Interviewer: The target is a SelB C-terminal domain-containing protein from Methylobacterium: MLNILTTFIGNLWAEFDPARNESEAARRLEQVFRRAGLSPPDEAEAIGRDVRRREALTYLVGAGTVIRAVDRVQRRAVLFHREAVATAKSRLIDAFPTARTAETGFLAREAGATLGISRKFSIPLLEHLDATGFTRRAGDRRVIVALEPGRAVPDAG

The starting nanobody, numbered sequentially along its chain, is: QVQLVETGGGLVQPGGSLKLSCAASGSISSFYNVGWYRQAPGKQRELVATMFRDGVINSEDSVKGRFTISRDNAKNTVYLQMNSLKPEDTAVYYCNAVDVRGGIKQYWGQGTQVTVSS

Structure prediction before any mutation:
């Protein structure tokens, strides 16, 4: 049912299909975060003052494609593509196969070194992994919940 | 015990280029990742670029497009090609390697000074 409108200003409605333009803006913005991996641009850099980019980001976060992870201490959000978070989980399991008890868990700085990212990115990522049940804090260390004896793995976002 | 030795630092004008080298005393193909960090006076050490064993690279936004990490496994050497250098790139640059075989271990070089000034 999508037809070219013949009434007037086509440039206000690029190709007379606003849904297509919003979809394209969201796809382009997603690629920015996908390519950035675990070192994404901050929100201001990604969207600037562009209303379409702000709406695209809202959509991507609501859809779960982009994950808003918050460093509770610095009160700073980092926007990770969900594939980057999935890769991080895989690398943590690979690097810390013994992180199943409070005594054998990994430290935040060890996770940062293993993932090859600075604290600006590793802290909000780890707090997100805690909040979604992939990891659990045990003092200064974290355990990987799937590796704990006898525990079911929560569904991770 | 693995030793890492950085070379290639120096004084360079803005817009210039340098290539840093990091010679490892052991096989670099065995490390989980290798990378470069830098520390400017009065600041904390920060990531520049990391390369994983599978070749995946992660770089800081401030150096993307200007700095390239690479390695030569036969020479057990990691490189950082730095182009379009800016005064804010002035720092001591450190080579880093992470080994997870038998528990996590990190190895650091002593660092090499890079100064970007007219």
């Amino acid at each position: 049912m999508l037809n070219i409108l013949t009434t007037f200003i086509g440039n206000l409605w690029a190709e007379f299909d606003p849904a297509r333009n919003e979809s394209e803006a969201a796809r382009r913005l997603e690629q920015v975060f996908r390519r950035a991996g675990l070192s994404p641009p901050d929100e201001a850099e990604a969207i600037g003052r562009d209303v379409r980019r702000r709406e695209a980001l809202t959509y991507l976060v609501g859809a779960g494609t982009v994950i808003r992870a918050v460093d509770r201490v610095q009160r700073r959000a980092v926007l990770f593509h969900r594939e980057a978070v999935a890769t991080a989980k895989s690398r943590l399991i690979d690097a810390f196969p013994t992180a199943r008890t409070a005594e054998t868990g990994f430290l935040a700085r060890e996770a940062g070194a293993t993932l090859g990212i600075s604290r600006k990115f590793s802290i909000p990522l780890l707090e997100h992994l805690d909040a979604t049940g992939f990891t659990r804090r045990a003092g200064d260390r974290r355990v990987i919940v799937a590796l704990e004896p006898g525990r079911a793995v929560p569904d991770a976002g | 015990q693995v030793q890492l030795v950085e070379t290639g630092g120096g004084l360079v004008q803005p817009g210039g280029s340098l290539k840093l080298s990091c010679a490892a005393s052991g096989s670099i193909s065995s490390f989980y990742n290798v990378g470069w960090y830098r520390q400017a006076p009065g600041k904390q050490r920060e990531l520049v670029a990391t390369m994983f064993r599978d070749g995946v690279i992660n770089s800081e936004d401030s150096v993307k497009g200007r700095f390239t990490i690479s390695r030569d496994n036969a020479k057990n050497t990691v490189y950082l090609q730095m182009n379009s250098l800016k005064p804010e790139d002035t720092a001591v640059y450190y080579c880093n390697a992470v080994d997870v075989r038998g528990g996590i271990k990190q190895y650091w070089g002593q660092g090499t000074q890079v100064t970007v000034s007219s």

All structures and binding effects here are computed, not measured.

Does threonine in place of the binder's Ile104 leave affinity intact?

Designer: No, predicted affinity drops. Ile104, in CDR3, rests against the target's Phe96 and Glu110, while the variant has no reliable placement. A smaller, more polar side chain probably covers that aromatic ring less well.

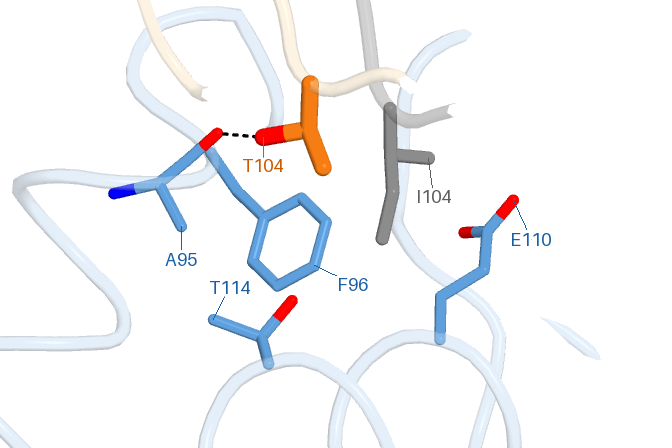
Threonine (orange) in place of Ile104 (gray), with target residues including Phe96 and Glu110 (blue). Throughout, dashed lines are the polar contacts of just the one model drawn; the description keeps to bonds found in a majority of the models.

Interviewer: Is a variant with tryptophan in place of Phe52 and tyrosine in place of Asp54 likely to gain or lose affinity?

Designer: It is predicted to lose a great deal. In CDR2, Phe52 lies against the target's Arg91 and Leu115, and Asp54 forms a salt bridge with that arginine. The new contacts are uncertain, but tyrosine lacks the negative charge, and tryptophan may be too bulky.

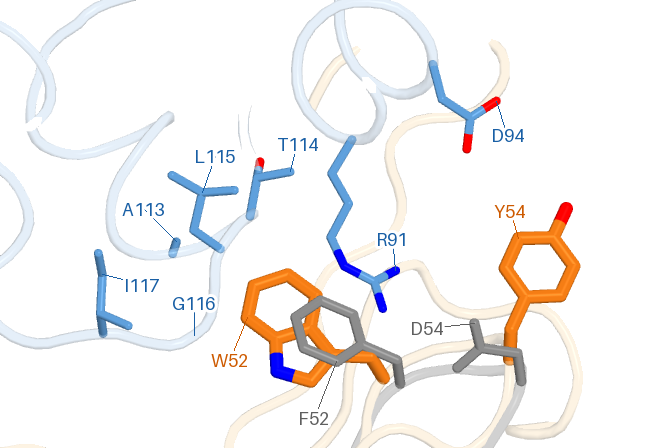
Trp52 and Tyr54, laid onto the earlier pose near target Arg91 and Leu115.

Interviewer: How do arginine in place of Asp54 and valine in place of Ile104 affect binding strength?

Designer: Computed binding strength decreases sharply, and no dependable complex emerges. Arginine could repel the target's Arg91, which aspartate attracts, while valine offers less surface to target Phe96. Either could contribute.

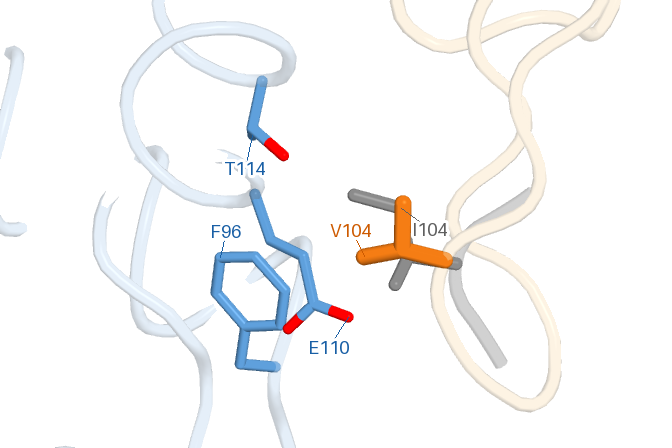
Valine in place of Ile104, overlaid on the earlier pose beside target Phe96 and Glu110.

Interviewer: True or false: serine in place of Thr50, with leucine in place of Phe52, strengthens binding.

Designer: False; predicted binding gets weaker. Thr50, in CDR2, sits against the target's Gly116 and hydrogen-bonds to its backbone. Serine keeps the hydroxyl but loses a methyl, and leucine removes the ring beside target Arg91. Packing may loosen, though the variant's position is unresolved.

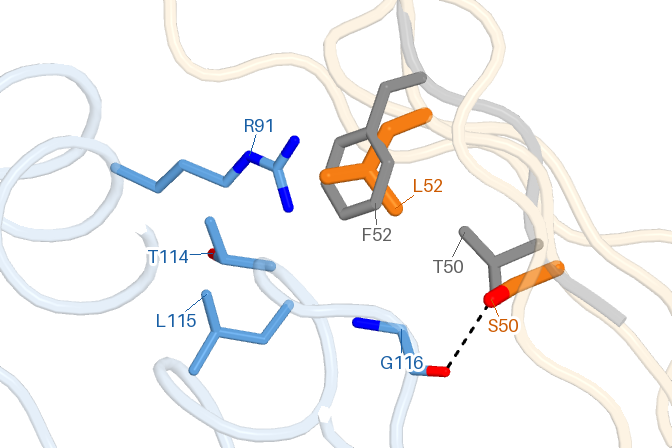
Ser50 and Leu52 with target Arg91, Leu115 and Gly116.

Interviewer: Describe the change in predicted affinity with threonine in place of Arg53.

Designer: Predicted affinity falls steeply. This CDR2 arginine only grazes the target's Asp94, and the variant cannot be placed reliably. Charge attraction may matter, but so faint a contact does not explain the loss.

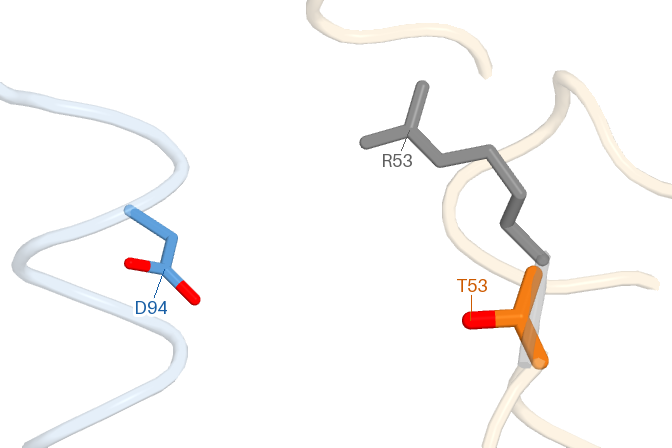
Threonine in place of Arg53, near target Asp94.

Interviewer: Take tryptophan in place of Phe52 with asparagine in place of Ser59: stronger binder, weaker binder, or no change?

Designer: A much weaker binder is predicted, with no clear docking position. Ser59, in CDR2, hardly reaches the target's Ser39, whereas Phe52 fits against target Arg91 and Leu115. Crowding by tryptophan is plausible but is not tested alone.

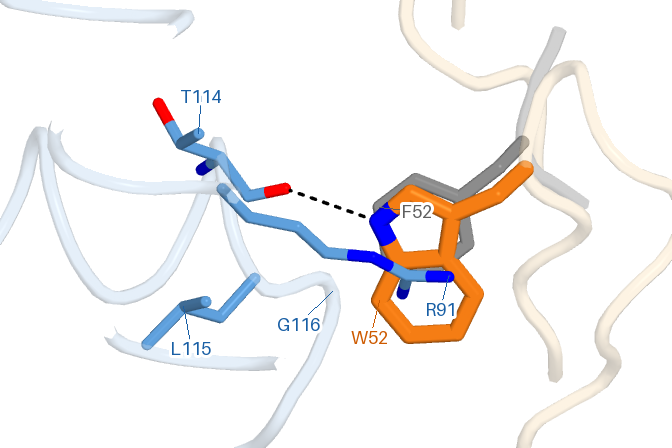
Tryptophan in place of Phe52, beside target Arg91 and Leu115.

Interviewer: Do serine in place of Asn33 and aspartate in place of Gln106 leave affinity intact?

Designer: No, modelled affinity drops heavily. Asn33, in CDR1, hydrogen-bonds to the backbone of target Ala113 and Thr114, and Gln106, in CDR3, leans on that alanine. The new geometry is uncertain; serine may fall short of the backbone, and aspartate may place a charge against a nonpolar surface.

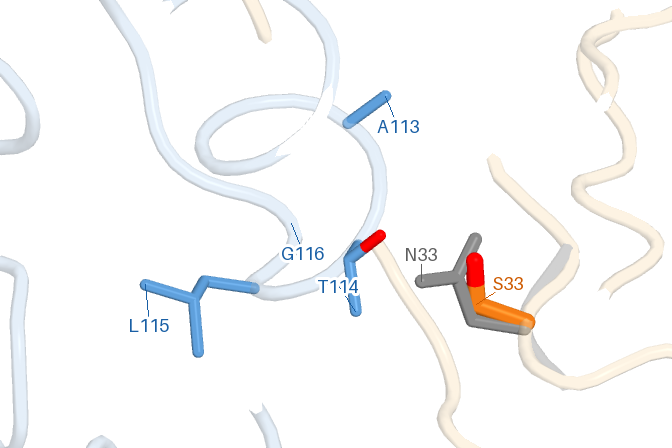
Serine in place of Asn33, laid onto the earlier pose by target Ala113 and Thr114.

Interviewer: Assess leucine in place of Ile104 with phenylalanine in place of Gln106: affinity gained or lost?

Designer: A large loss is expected. The original residues meet the target's Phe96, Glu110 and Ala113, while their replacements have no trustworthy contacts. Both are hydrophobic, which suggests that shape matters too along this stretch of CDR3.

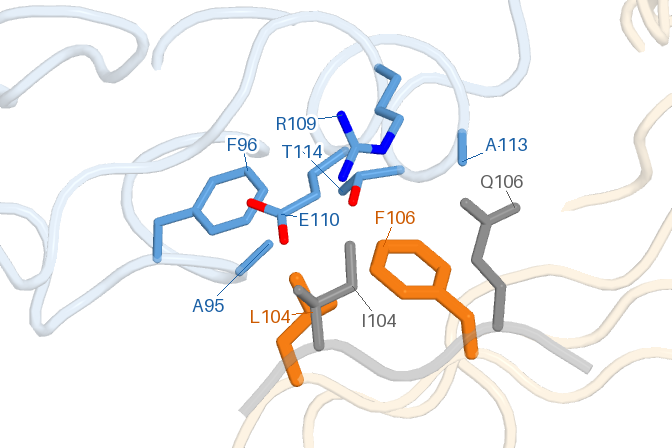
Leu104 and Phe106 with target Phe96, Glu110 and Ala113.

Interviewer: What is the impact of tyrosine in place of Thr50 and isoleucine in place of Val98?

Designer: Predicted binding strength decreases greatly, leaving the arrangement in doubt. Thr50 meets target Gly116, and Val98, in CDR3, meets target Ala113. Such small residues let the binder approach closely, probably leaving little room for larger side chains.

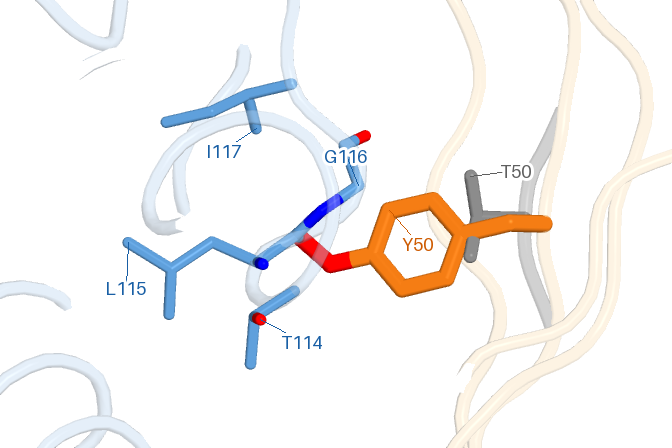
Tyrosine in place of Thr50, near target Leu115, Gly116 and Ile117.

Interviewer: True or false: alanine in place of Val56, with threonine in place of Ile57, strengthens binding.

Designer: True, predicted binding improves, and this variant becomes the current lead. In CDR2, position 56 just brushes the target's Arg91 before and after, while 57 has no lasting target contact in either form. These contacts do not explain the gain.

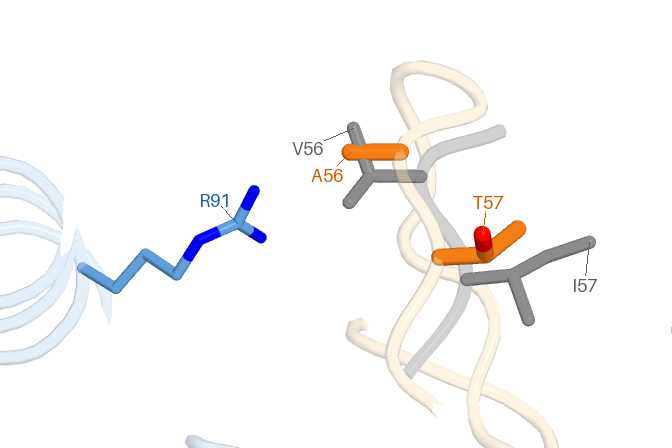
Ala56 and Thr57 with target Arg91.

Interviewer: How does affinity change from that lead with leucine in place of Val98 and glutamate in place of Ile104?

Designer: Predicted affinity falls a long way. In the current lead, Val98 touches target Ala113, and Ile104 touches target Glu110 and Thr114. The variant has no convincing fit; the two glutamates may repel, and leucine may crowd the alanine.

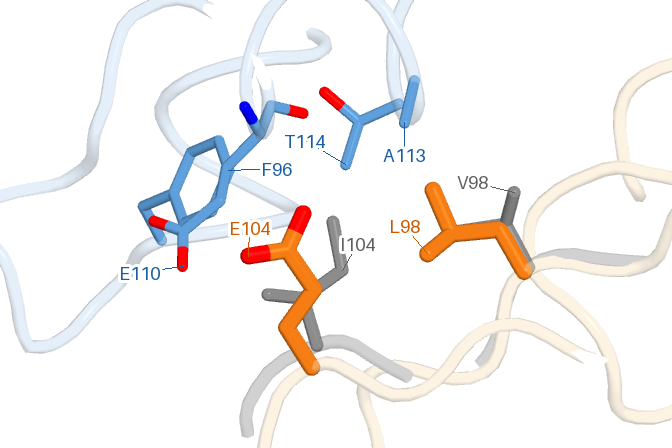
Leu98 and Glu104, overlaid on the earlier pose near target Glu110 and Ala113.

Interviewer: Sort phenylalanine in place of Tyr32 with histidine in place of Asn58: stronger, weaker, or unchanged?

Designer: Far weaker in the prediction, with no settled orientation. Tyr32, in CDR1, contacts target Arg91, Asp94 and Thr114 and hydrogen-bonds to the arginine's backbone. Asn58, in CDR2, hydrogen-bonds to target Ser39 and the Gly116 backbone. Phenylalanine lacks tyrosine's hydroxyl, and histidine may not reproduce asparagine's bonding geometry.

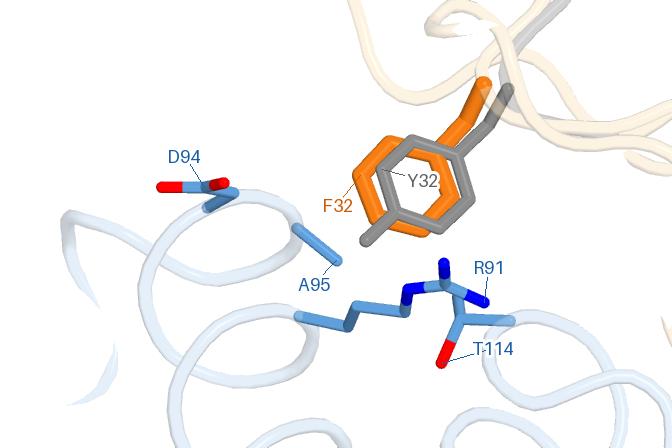
Phenylalanine in place of Tyr32, among target Arg91, Asp94 and Thr114.

Interviewer: Does isoleucine in place of Thr50 leave affinity intact?

Designer: No, computed affinity drops sharply, and the complex becomes uncertain. Isoleucine branches like threonine but is larger and has no hydroxyl. Losing the hydrogen bond to the target's Gly116 backbone is a likely cause, perhaps along with crowding.

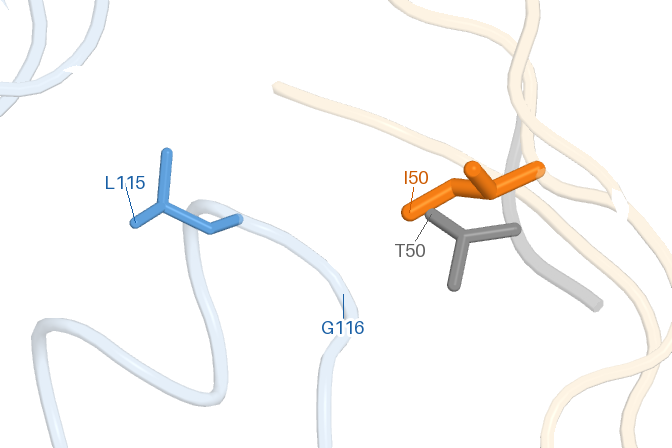
Isoleucine in place of Thr50, beside target Leu115 and Gly116.

Interviewer: With methionine in place of both Phe52 and Ile104, is affinity likely to be gained or lost?

Designer: A gain is predicted, making this the current lead. Met104 lies against target Ala95, Phe96 and Glu110 and forms a backbone-to-backbone hydrogen bond with that alanine. Met52 only skims target Arg91, Thr114 and Leu115, so the longer reach at 104 may be what helps, though neither mutation is isolated.

Elsewhere, the binder's Asp61 trades an unfavorable approach to target Glu45 for a salt bridge with target Lys120. The binder's Tyr32 and Lys64 lose hydrogen bonds to the target backbone at Arg91 and Ser39, respectively.

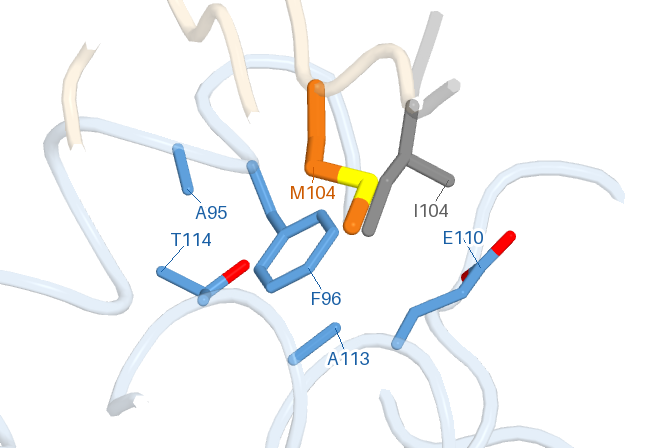
Methionine in place of Ile104, with target Ala95, Phe96 and Glu110.

Interviewer: Identify the impact of phenylalanine in place of Met104.

Designer: Predicted binding strength increases, and this variant takes over as the current lead. Phe104 gives up the contacts with target Ala95 but presses against target Phe96, Glu110 and Ala113. A broad, rigid ring probably suits that patch. The binder's Tyr32 and Lys64 also recover their hydrogen bonds, although its Asp61 again approaches target Glu45.

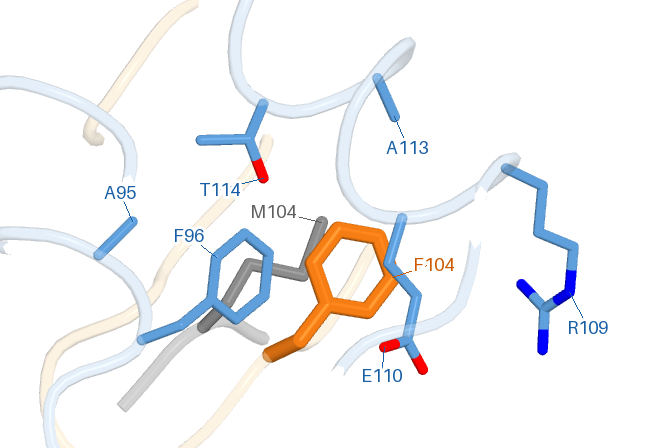
Phenylalanine in place of Met104, with target Phe96, Glu110 and Ala113.

Interviewer: True or false: glycine in place of both Tyr32 and Asp54 strengthens binding.

Designer: False; modelled binding gets much weaker, and the nanobody docks differently. The hydrogen bond, packing and salt bridge those residues make with target Arg91 disappear. Instead, Gly32 lightly touches target Thr58, and Gly54's backbone hydrogen-bonds to target Glu22. Together, the original side chains appear to anchor the binder.

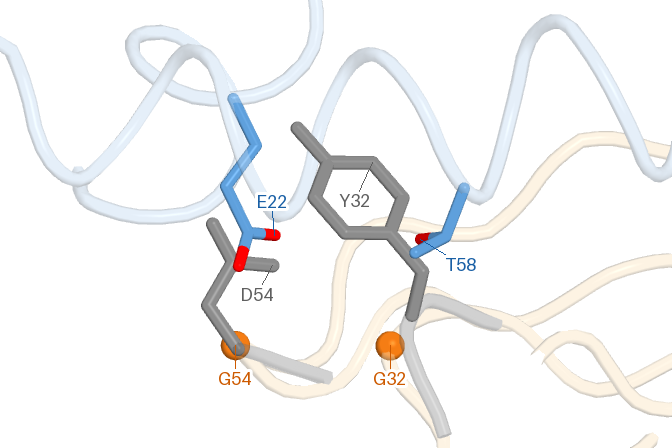
Gly32 and Gly54 near target Thr58 and Glu22, with the old binder laid onto the new pose.

Interviewer: Describe the effect of tryptophan in place of Met52 and glutamine in place of Phe104.

Designer: Predicted affinity falls severely, and the new contacts cannot be assigned. Tryptophan may crowd the spot where Met52 meets target Arg91, while polar glutamine probably substitutes poorly for a ring against target Phe96 and Ala113.

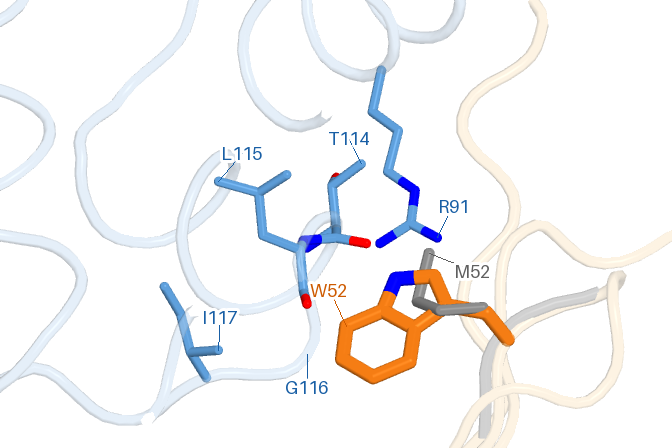
Tryptophan in place of Met52, overlaid on the earlier pose near target Arg91 and Leu115.

Interviewer: Where does histidine in place of Tyr32 with phenylalanine in place of Asn33 belong: stronger, weaker, or no change?

Designer: It is predicted to be a far weaker binder, without a well-defined complex. Histidine may not reach the target's Arg91 backbone as tyrosine does, and phenylalanine's side chain cannot supply asparagine's hydrogen bonds to target Ala113 and Thr114.

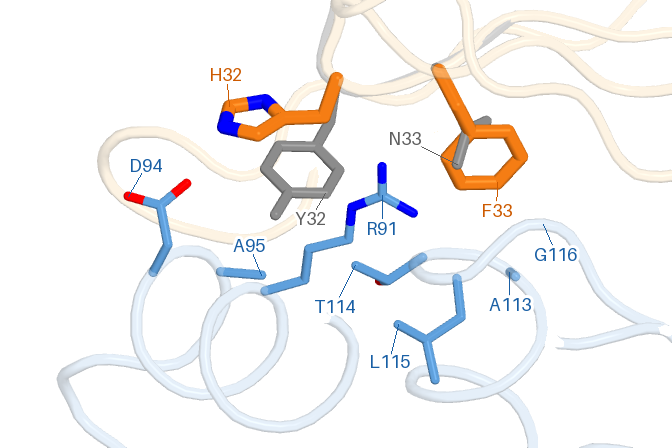
His32 and Phe33, laid onto the earlier pose by target Arg91, Ala113 and Thr114.

Interviewer: Which design is best overall?

Designer: The one carrying Met52, Ala56, Thr57 and Phe104. It has a confidently modelled interface and is predicted to bind far better than the starting nanobody: QVQLVETGGGLVQPGGSLKLSCAASGSISSFYNVGWYRQAPGKQRELVATMMRDGATNSEDSVKGRFTISRDNAKNTVYLQMNSLKPEDTAVYYCNAVDVRGGFKQYWGQGTQVTVSS

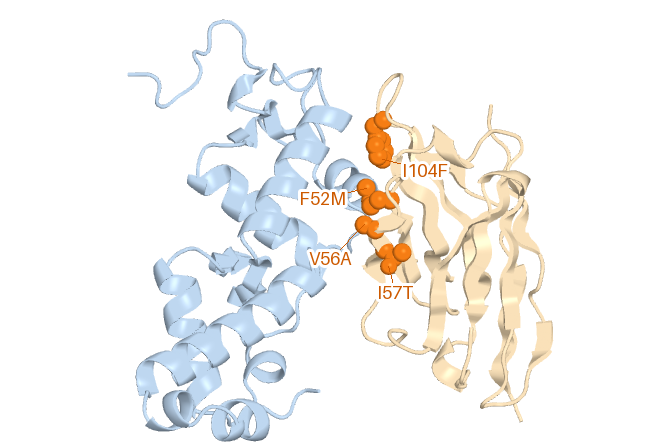
The final complex, with the target pale blue, the binder pale orange and side chains that differ from the start as orange spheres.

Interviewer: What does this target want from a binder?

Designer: The predictions favor hydrogen bonds to the target backbone around Ala113 to Gly116, supplied by the binder's compact, polar Asn33, Thr50 and Asn58. They also favor surrounding target Arg91 with tyrosine at binder position 32, a negative charge at 54 and a moderately sized hydrophobic residue at 52, while keeping Arg53.

In CDR3, they favor phenylalanine at 104 against target Phe96, with valines retained at 98 and 100 against target Ala113 and Ala95. In the framework, Leu47, Asp61 and Lys64 meet target Ile117, Lys120 and Ser39, though none of those is varied.

The clearest things to avoid are isoleucine at binder position 50 and threonine at 53 or 104. The predictions also disfavor tryptophan at 52, extra bulk at 98, and replacing Tyr32, Asn33, Asp54 or Asn58, but that evidence comes only from paired mutations.